User: The target is the ribosomal processing cysteine protease Prp from Tissierella, possibly one domain of it. What site does the minibinder cover?

Target sequence: MIKIKLFSDSLGNIKSYDIKGHANFAPFGEDIVCAAISVLSQTTLMGLVEVLQLQRNEIFYKIDEDTGYLNVELKNVKNERVLEKTQILLQTFKLGIESIRENYPGNVKIEYRRCDR

Starting binder: GKSPREQAAEVIVENALQLFAAALAMSGRSKAEQRRLLREWAEIQREILRSFGPEVLRSLDRMVDRVLERIQ

The predicted pose of the binder on its target:
């Protein structure tokens, strides 16, 4: 069971996601559901950090490969055009994990949370 | 033929590639930088998908090459 939390503000902007629950020390890529979520989440993170070049005060992320934990959080993204571009990535990530859950409902749980930031 | 598992992996990585390529196109970065980032992205996907076998990895490489050609 992979557990994903999506945190959104009152305007519907996704501000954070975290992923847990697929961590065992085994050769990576043995589980199609785990591989799918890894592909989408790493693509989203690389898009935010490397392509959009969010600065250190605009994004926080933590990866724990031992536990299979990933947390990504937007902070202080003041430029509205940059924020809009982040939502293209993050909203597409949301659609992708919802599609995986639809096809593998026993393997993925998604929680939708509200944040005030 | 490809197994259903291999077909699913290819669909997943193709969709992620389309997203990443769209992000590169919107970025304002130079063509050289876009190609470099796409290659780095591809290396990450190869690591994630390594155990899915050589046919999936070859499909990934072909997809990436097509996008690289369009970035030129």
């Amino acid at each position: 069971m992979i557990k994903i939390k999506l945190f959104s503000d009152s305007l519907g902007n996704i501000k954070s996601y975290d992923i847990k629950g697929h961590a065992n020390f085994a050769p990576f890529g043995e589980d199609i559901v785990c591989a799918a979520i890894s592909v989408l989440s790493q693509t989203t993170l690389m898009g935010l950090v490397e392509v959009l070049q969010l600065q250190r005060n605009e994004i926080f992320y933590k990866i724990d490969e031992d536990t299979g934990y990933l947390n990504v959080e937007l902070k202080n993204v003041k430029n509205e055009r940059v924020l809009e571009k982040t939502q293209i990535l993050l909203q597409t990530f949301k659609l992708g994990i919802e599609s995986i859950r639809e096809n593998y409902p026993g393997n993925v749980k998604i929680e939708y949370r509200r944040c005030d930031r | 033929g490809k197994s259903p598992r291999e077909q699913a992996a290819e669909v997943i990585v193709e969709n992620a590639l389309q997203l990443f390529a769209a992000a590169l196109a919107m970025s304002g970065r130079s063509k050289a930088e876009q190609r470099r980032l796409l290659r780095e992205w591809a290396e990450i996907q190869r690591e994630i998908l390594r155990s899915f076998g050589p046919e999936v990895l070859r499909s990934l490489d072909r997809m990436v090459d097509r996008v690289l050609e369009r970035i030129q």

Expert: A mostly helical surface running from target Ile32 through Val39, Thr43 and Met46 to Val51, with Ile88, Leu89 and Thr92 alongside. All structures and binding effects here are computed and would need testing by experiment.

User: The first candidate carries A9G and F20D. In binder helix 1, Ala9 grazes target Ile32, and Phe20 rests on target Thr43, Met46 and Val51.

Expert: The calculation strongly disfavors it and finds no reliable pose. Burying a charge is probably costly, though the glycine could contribute.

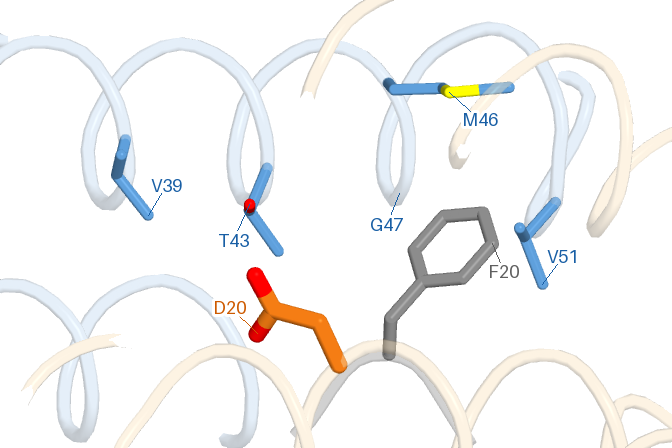
F20D overlaid on the earlier pose near target Thr43, Met46 and Val51, with old side chains gray, new ones orange and target residues blue. Each close-up shows one of several predicted models, with close polar atoms joined by dashes; some don't hold up in repeat predictions, and the text doesn't count them.

User: What about I48V and L49F in helix 2? Ile48 contacts target Ala35, Ser38, Val39 and Gln42; Leu49 skims Ala35 and Val39.

Expert: The modelled interaction gets weaker. Phe49 settles against Ala35 and Val39, but Val48 keeps only Ala35, and binder Met26 loses its backbone hydrogen bond to target Lys85. Valine may be too short.

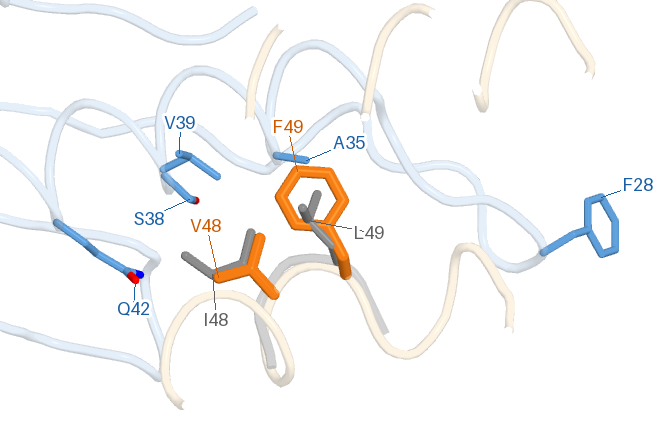
I48V and L49F beside target Ala35, Ser38, Val39 and Gln42.

User: And I48N with L37Y? Leu37, also in helix 2, lightly touches target Met46, Glu50 and Val51.

Expert: This is far inferior by the score. Tyr37 meets Glu50, while Asn48 touches Val39 and hydrogen-bonds to Gln42. That bond may not repay the lost nonpolar packing, but neither mutation is isolated.

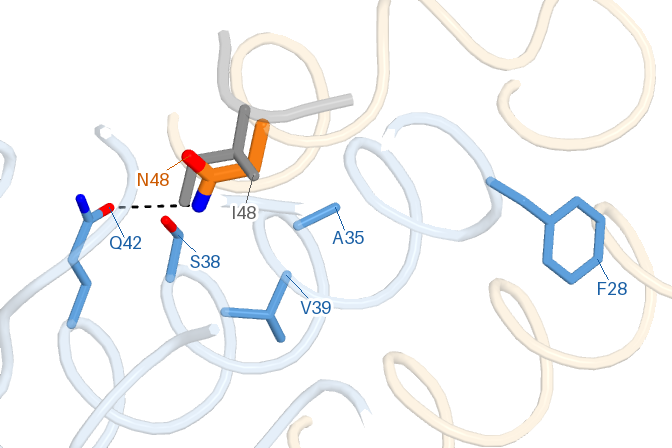
I48N near target Val39 and Gln42.

User: E40D shortens a helix 2 residue that brushes target Met46.

Expert: Predicted binding is essentially unchanged, so the baseline stays. Asp40 keeps the charge and the marginal contact.

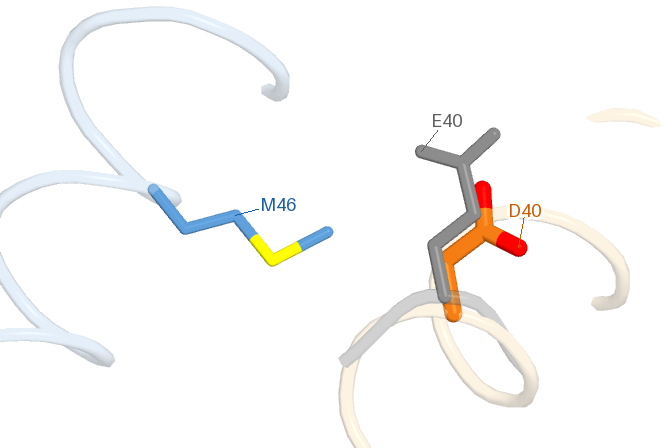
E40D beside target Met46.

User: How do A22L and I44V fare? Ala22 in helix 1 has no steady contact, and Ile44 in helix 2 grazes target Gln42 and Met46.

Expert: The modelled interface improves, making this the baseline. Val44 fits against Met46, and Leu22 just reaches target Ile88. Binder Leu37 gains target Val51, although binder Arg29 loses its hydrogen bond to target Gln53. Better nonpolar fit may explain it, through either mutation.

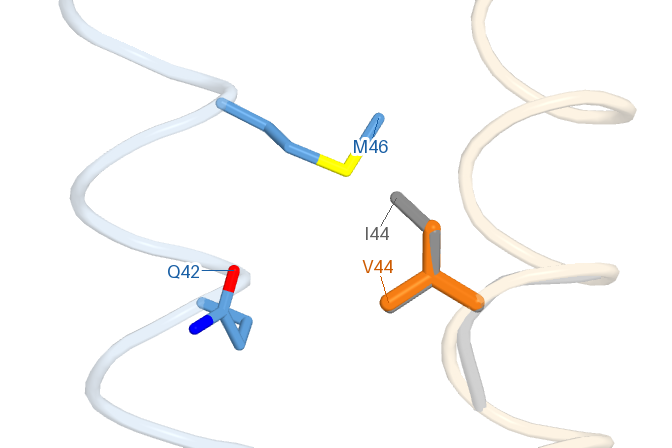
I44V near target Gln42 and Met46.

User: A16G removes a helix 1 methyl group that sits against target Thr43.

Expert: It is predicted to improve binding and is carried forward. Gly16 only skims target Val39 and Thr43, and binder Leu19 loses target Leu89. However, binder Leu22 and Met26 now pack against target Ile88 and Leu89, respectively, and Arg29 bonds to the target's Val51 backbone. Glycine usually costs helix stability, but here it may let the helix settle closer.

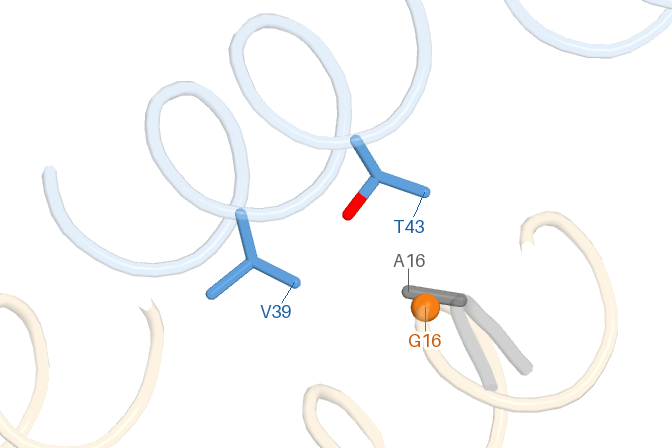
A16G facing target Val39 and Thr43.

User: Consider L19R with L24H, both in helix 1. Leu19 lies on target Thr43 and Thr92, and Leu24 on Val51.

Expert: The score ranks it far inferior, with no dependable placement. Either polar replacement could disrupt the nonpolar packing.

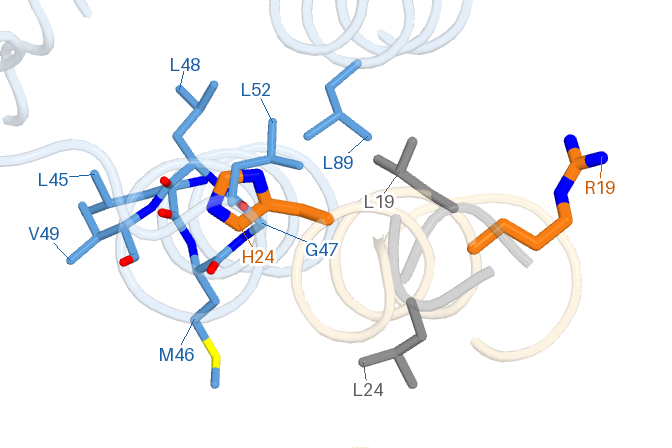
L19R and L24H overlaid on the earlier pose near target Met46, Gly47 and Leu89.

User: What does S27K do? Ser27, late in helix 1, has slight contact with target Val51.

Expert: It is predicted to impair binding severely, and no convincing complex forms. A long, charged side chain may not fit there.

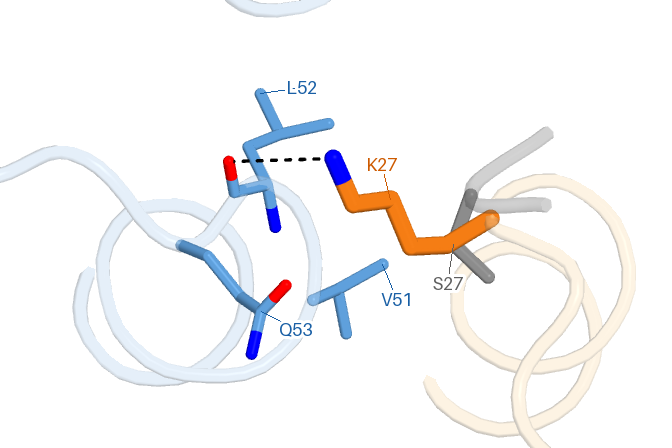
S27K near target Val51, Leu52 and Gln53.

User: Now F20L and W41F. Phe20 covers target Thr43, Met46 and Val51; Trp41 in helix 2 lies against Thr43 and Met46 and hydrogen-bonds to Thr43.

Expert: The modelled interface deteriorates sharply, leaving the pose uncertain. Both replacements are nonpolar but smaller, and phenylalanine cannot make that bond, so greasiness alone seems insufficient.

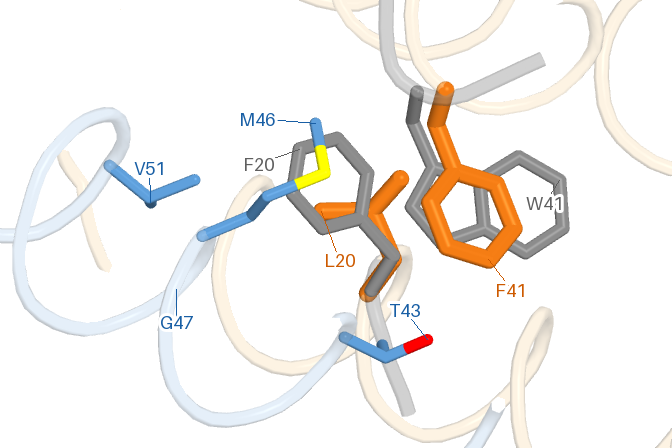
F20L and W41F around target Thr43, Met46 and Val51.

User: What about L24N with M26E? Leu24 contacts target Val51. Met26 in helix 1 contacts target Lys85, Ile88 and Leu89, besides its backbone bond to Lys85.

Expert: The modelled interaction gets much weaker. Asn24 only brushes Val51, and Glu26 only brushes Lys85 and Ile88. Binder Ala23 also loses Val51. Despite the lysine's charge, this patch seems to prefer nonpolar partners.

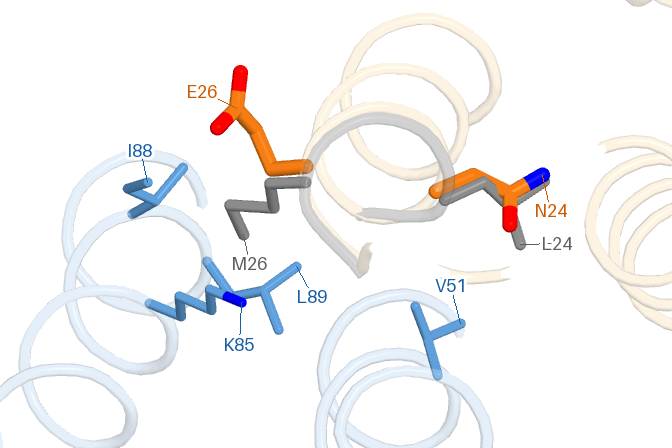
L24N and M26E near target Val51, Lys85, Ile88 and Leu89.

User: G16I adds a branched side chain where glycine skims target Val39 and Thr43.

Expert: It is heavily disfavored by the calculation, with no trustworthy pose. The order of glycine, alanine, then isoleucine suggests very little room.

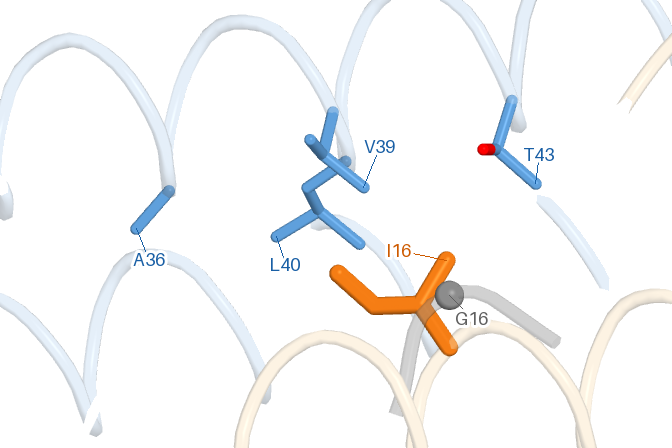
G16I facing target Ala36, Val39, Leu40 and Thr43.

User: And I12L? Ile12 in helix 1 touches target Ile32, Ala35, Ala36 and Val39.

Expert: By the score, it is far inferior. Leu12 keeps the alanines but loses Ile32 and Val39, and binder Leu22 leaves target Ile88. The two side chains are isomers, so branching probably determines the fit.

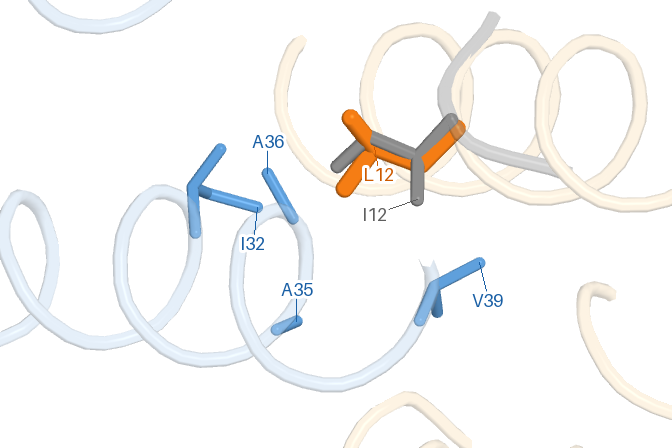
I12L among target Ile32, Ala35, Ala36 and Val39.

User: W41L replaces the tryptophan that contacts target Thr43 and Met46.

Expert: The calculation strongly disfavors it and cannot place the binder reliably. Leucine lacks both the broad ring and the hydrogen bond donor, and either could matter.

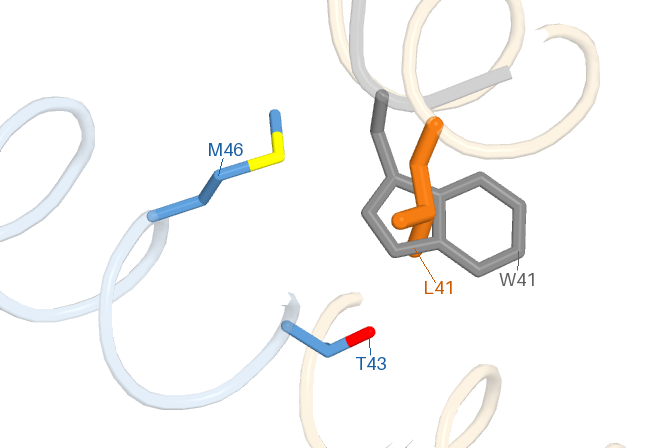
W41L beside target Thr43 and Met46.

User: What happens with L24R alone, where leucine meets target Val51?

Expert: The modelled interface deteriorates greatly, with no clear pose. Like the histidine and asparagine candidates, this suggests a need for nonpolar contact.

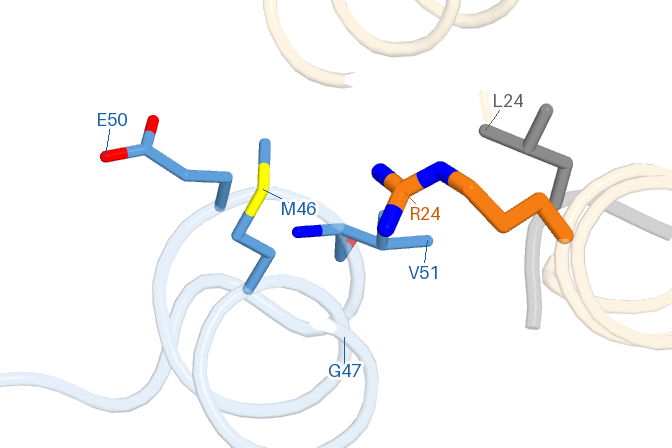
L24R overlaid on the earlier pose near target Glu50 and Val51.

User: F20H keeps a ring at the position against target Thr43, Met46 and Val51.

Expert: It is predicted to impair binding greatly, and the placement is unreliable. Histidine is probably too small or polar, consistent with the aspartate and leucine candidates.

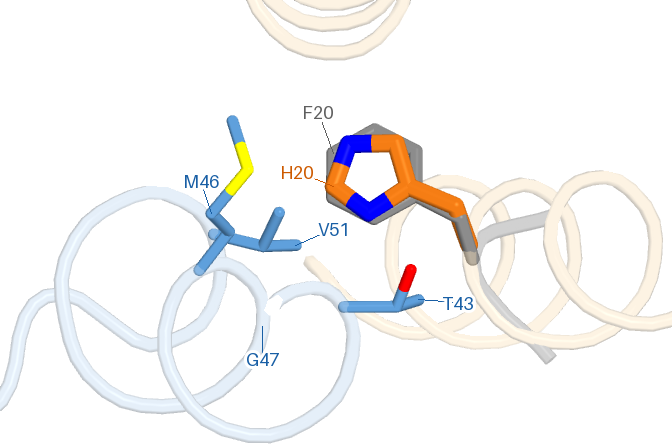
F20H near target Thr43, Met46, Gly47 and Val51.

User: How about L19I with Q45Y? Leu19 contacts target Thr43 and Thr92, while Gln45 in helix 2 grazes Val39 and Thr43.

Expert: The calculation disfavors this pair by a wide margin, offering no credible pose. Altered branching or tyrosine's bulk could crowd Thr43.

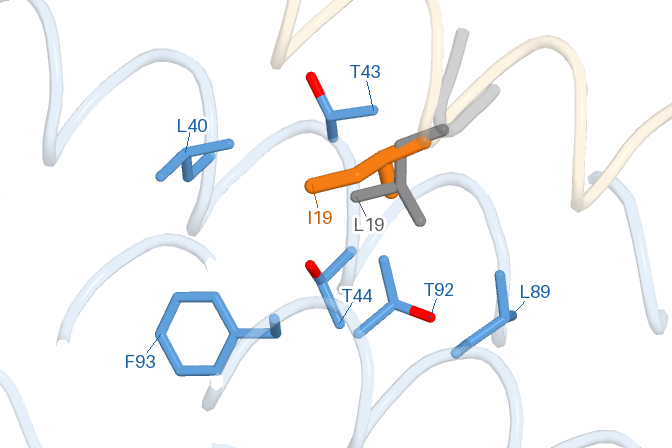
L19I near target Thr43, Leu89 and Thr92.

User: Take R5N with L19A. Arg5 in helix 1 brushes target Ile32, and Leu19 spans Thr43 and Thr92.

Expert: The modelled interaction becomes much weaker. Asn5 packs against Ile32, but Ala19 keeps only Thr92. Binder Met26 loses target Leu89, and Arg29 loses its bond to target Val51. Shortening Leu19 may leave a gap, though Asn5 could share responsibility.

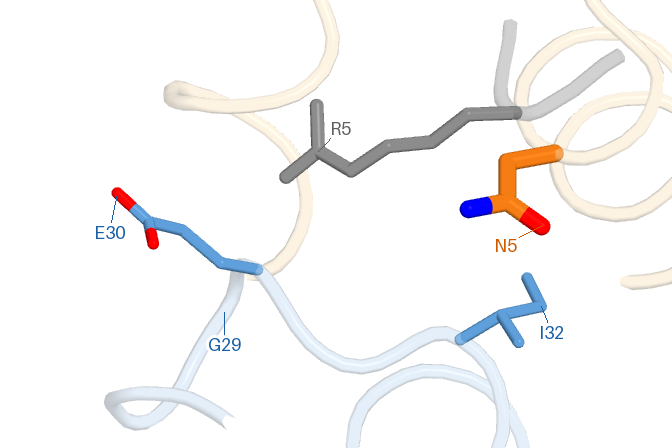
R5N near target Gly29, Glu30 and Ile32.

User: And R29Q with V67A? Arg29, in a loop, hydrogen-bonds to the backbone of target Glu50 and Val51 and touches Gln53. Val67 in helix 3 has no steady target contact.

Expert: This candidate is superior by the score and becomes the baseline. Gln29 keeps both bonds without packing against Gln53, binder Ser27 now sits against Val51, and Ala67 stays off the interface. The contacts don't clearly explain the gain or assign it to either mutation.

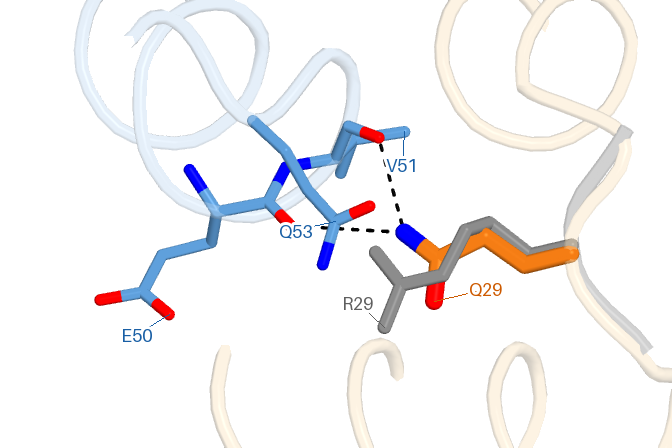
R29Q near target Glu50, Val51 and Gln53.

User: Which design is best overall?

Expert: That one, combining A16G, A22L, R29Q, I44V and V67A. It is far superior to the start by the score, and its interface is predicted with confidence.

Final binder: GKSPREQAAEVIVENGLQLFALALAMSGQSKAEQRRLLREWAEVQREILRSFGPEVLRSLDRMVDRALERIQ

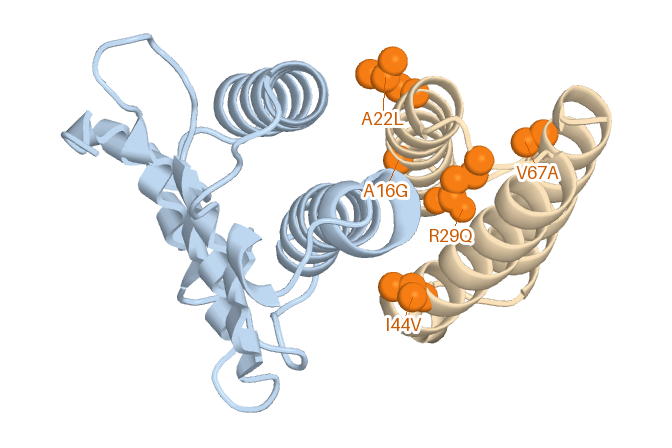
The final complex, with the target pale blue, the binder pale orange and mutated side chains as orange spheres.

User: So what does this target want from a binder?

Expert: The predictions favor closely fitted nonpolar side chains. On the binder, keep Ile12 against target Ile32 and Val39, the large rings of Phe20 and Trp41 over Thr43 and Met46, and Leu24 on Val51. Position 16 does best with glycine, and position 27 does better with serine than lysine.

Binder Leu19, Met26 and Ile48 also appear to carry the interface, though they change only in paired mutations. Leu22, Val44 and a Gln29 that bonds to the target backbone have similarly shared support, while position 40 accepts either acidic residue.

The calculations argue against bulk at 16, polar or charged groups at 20 and 24, and smaller side chains at 20 and 41. Even exchanging isoleucine for leucine at 12 carries a large predicted cost.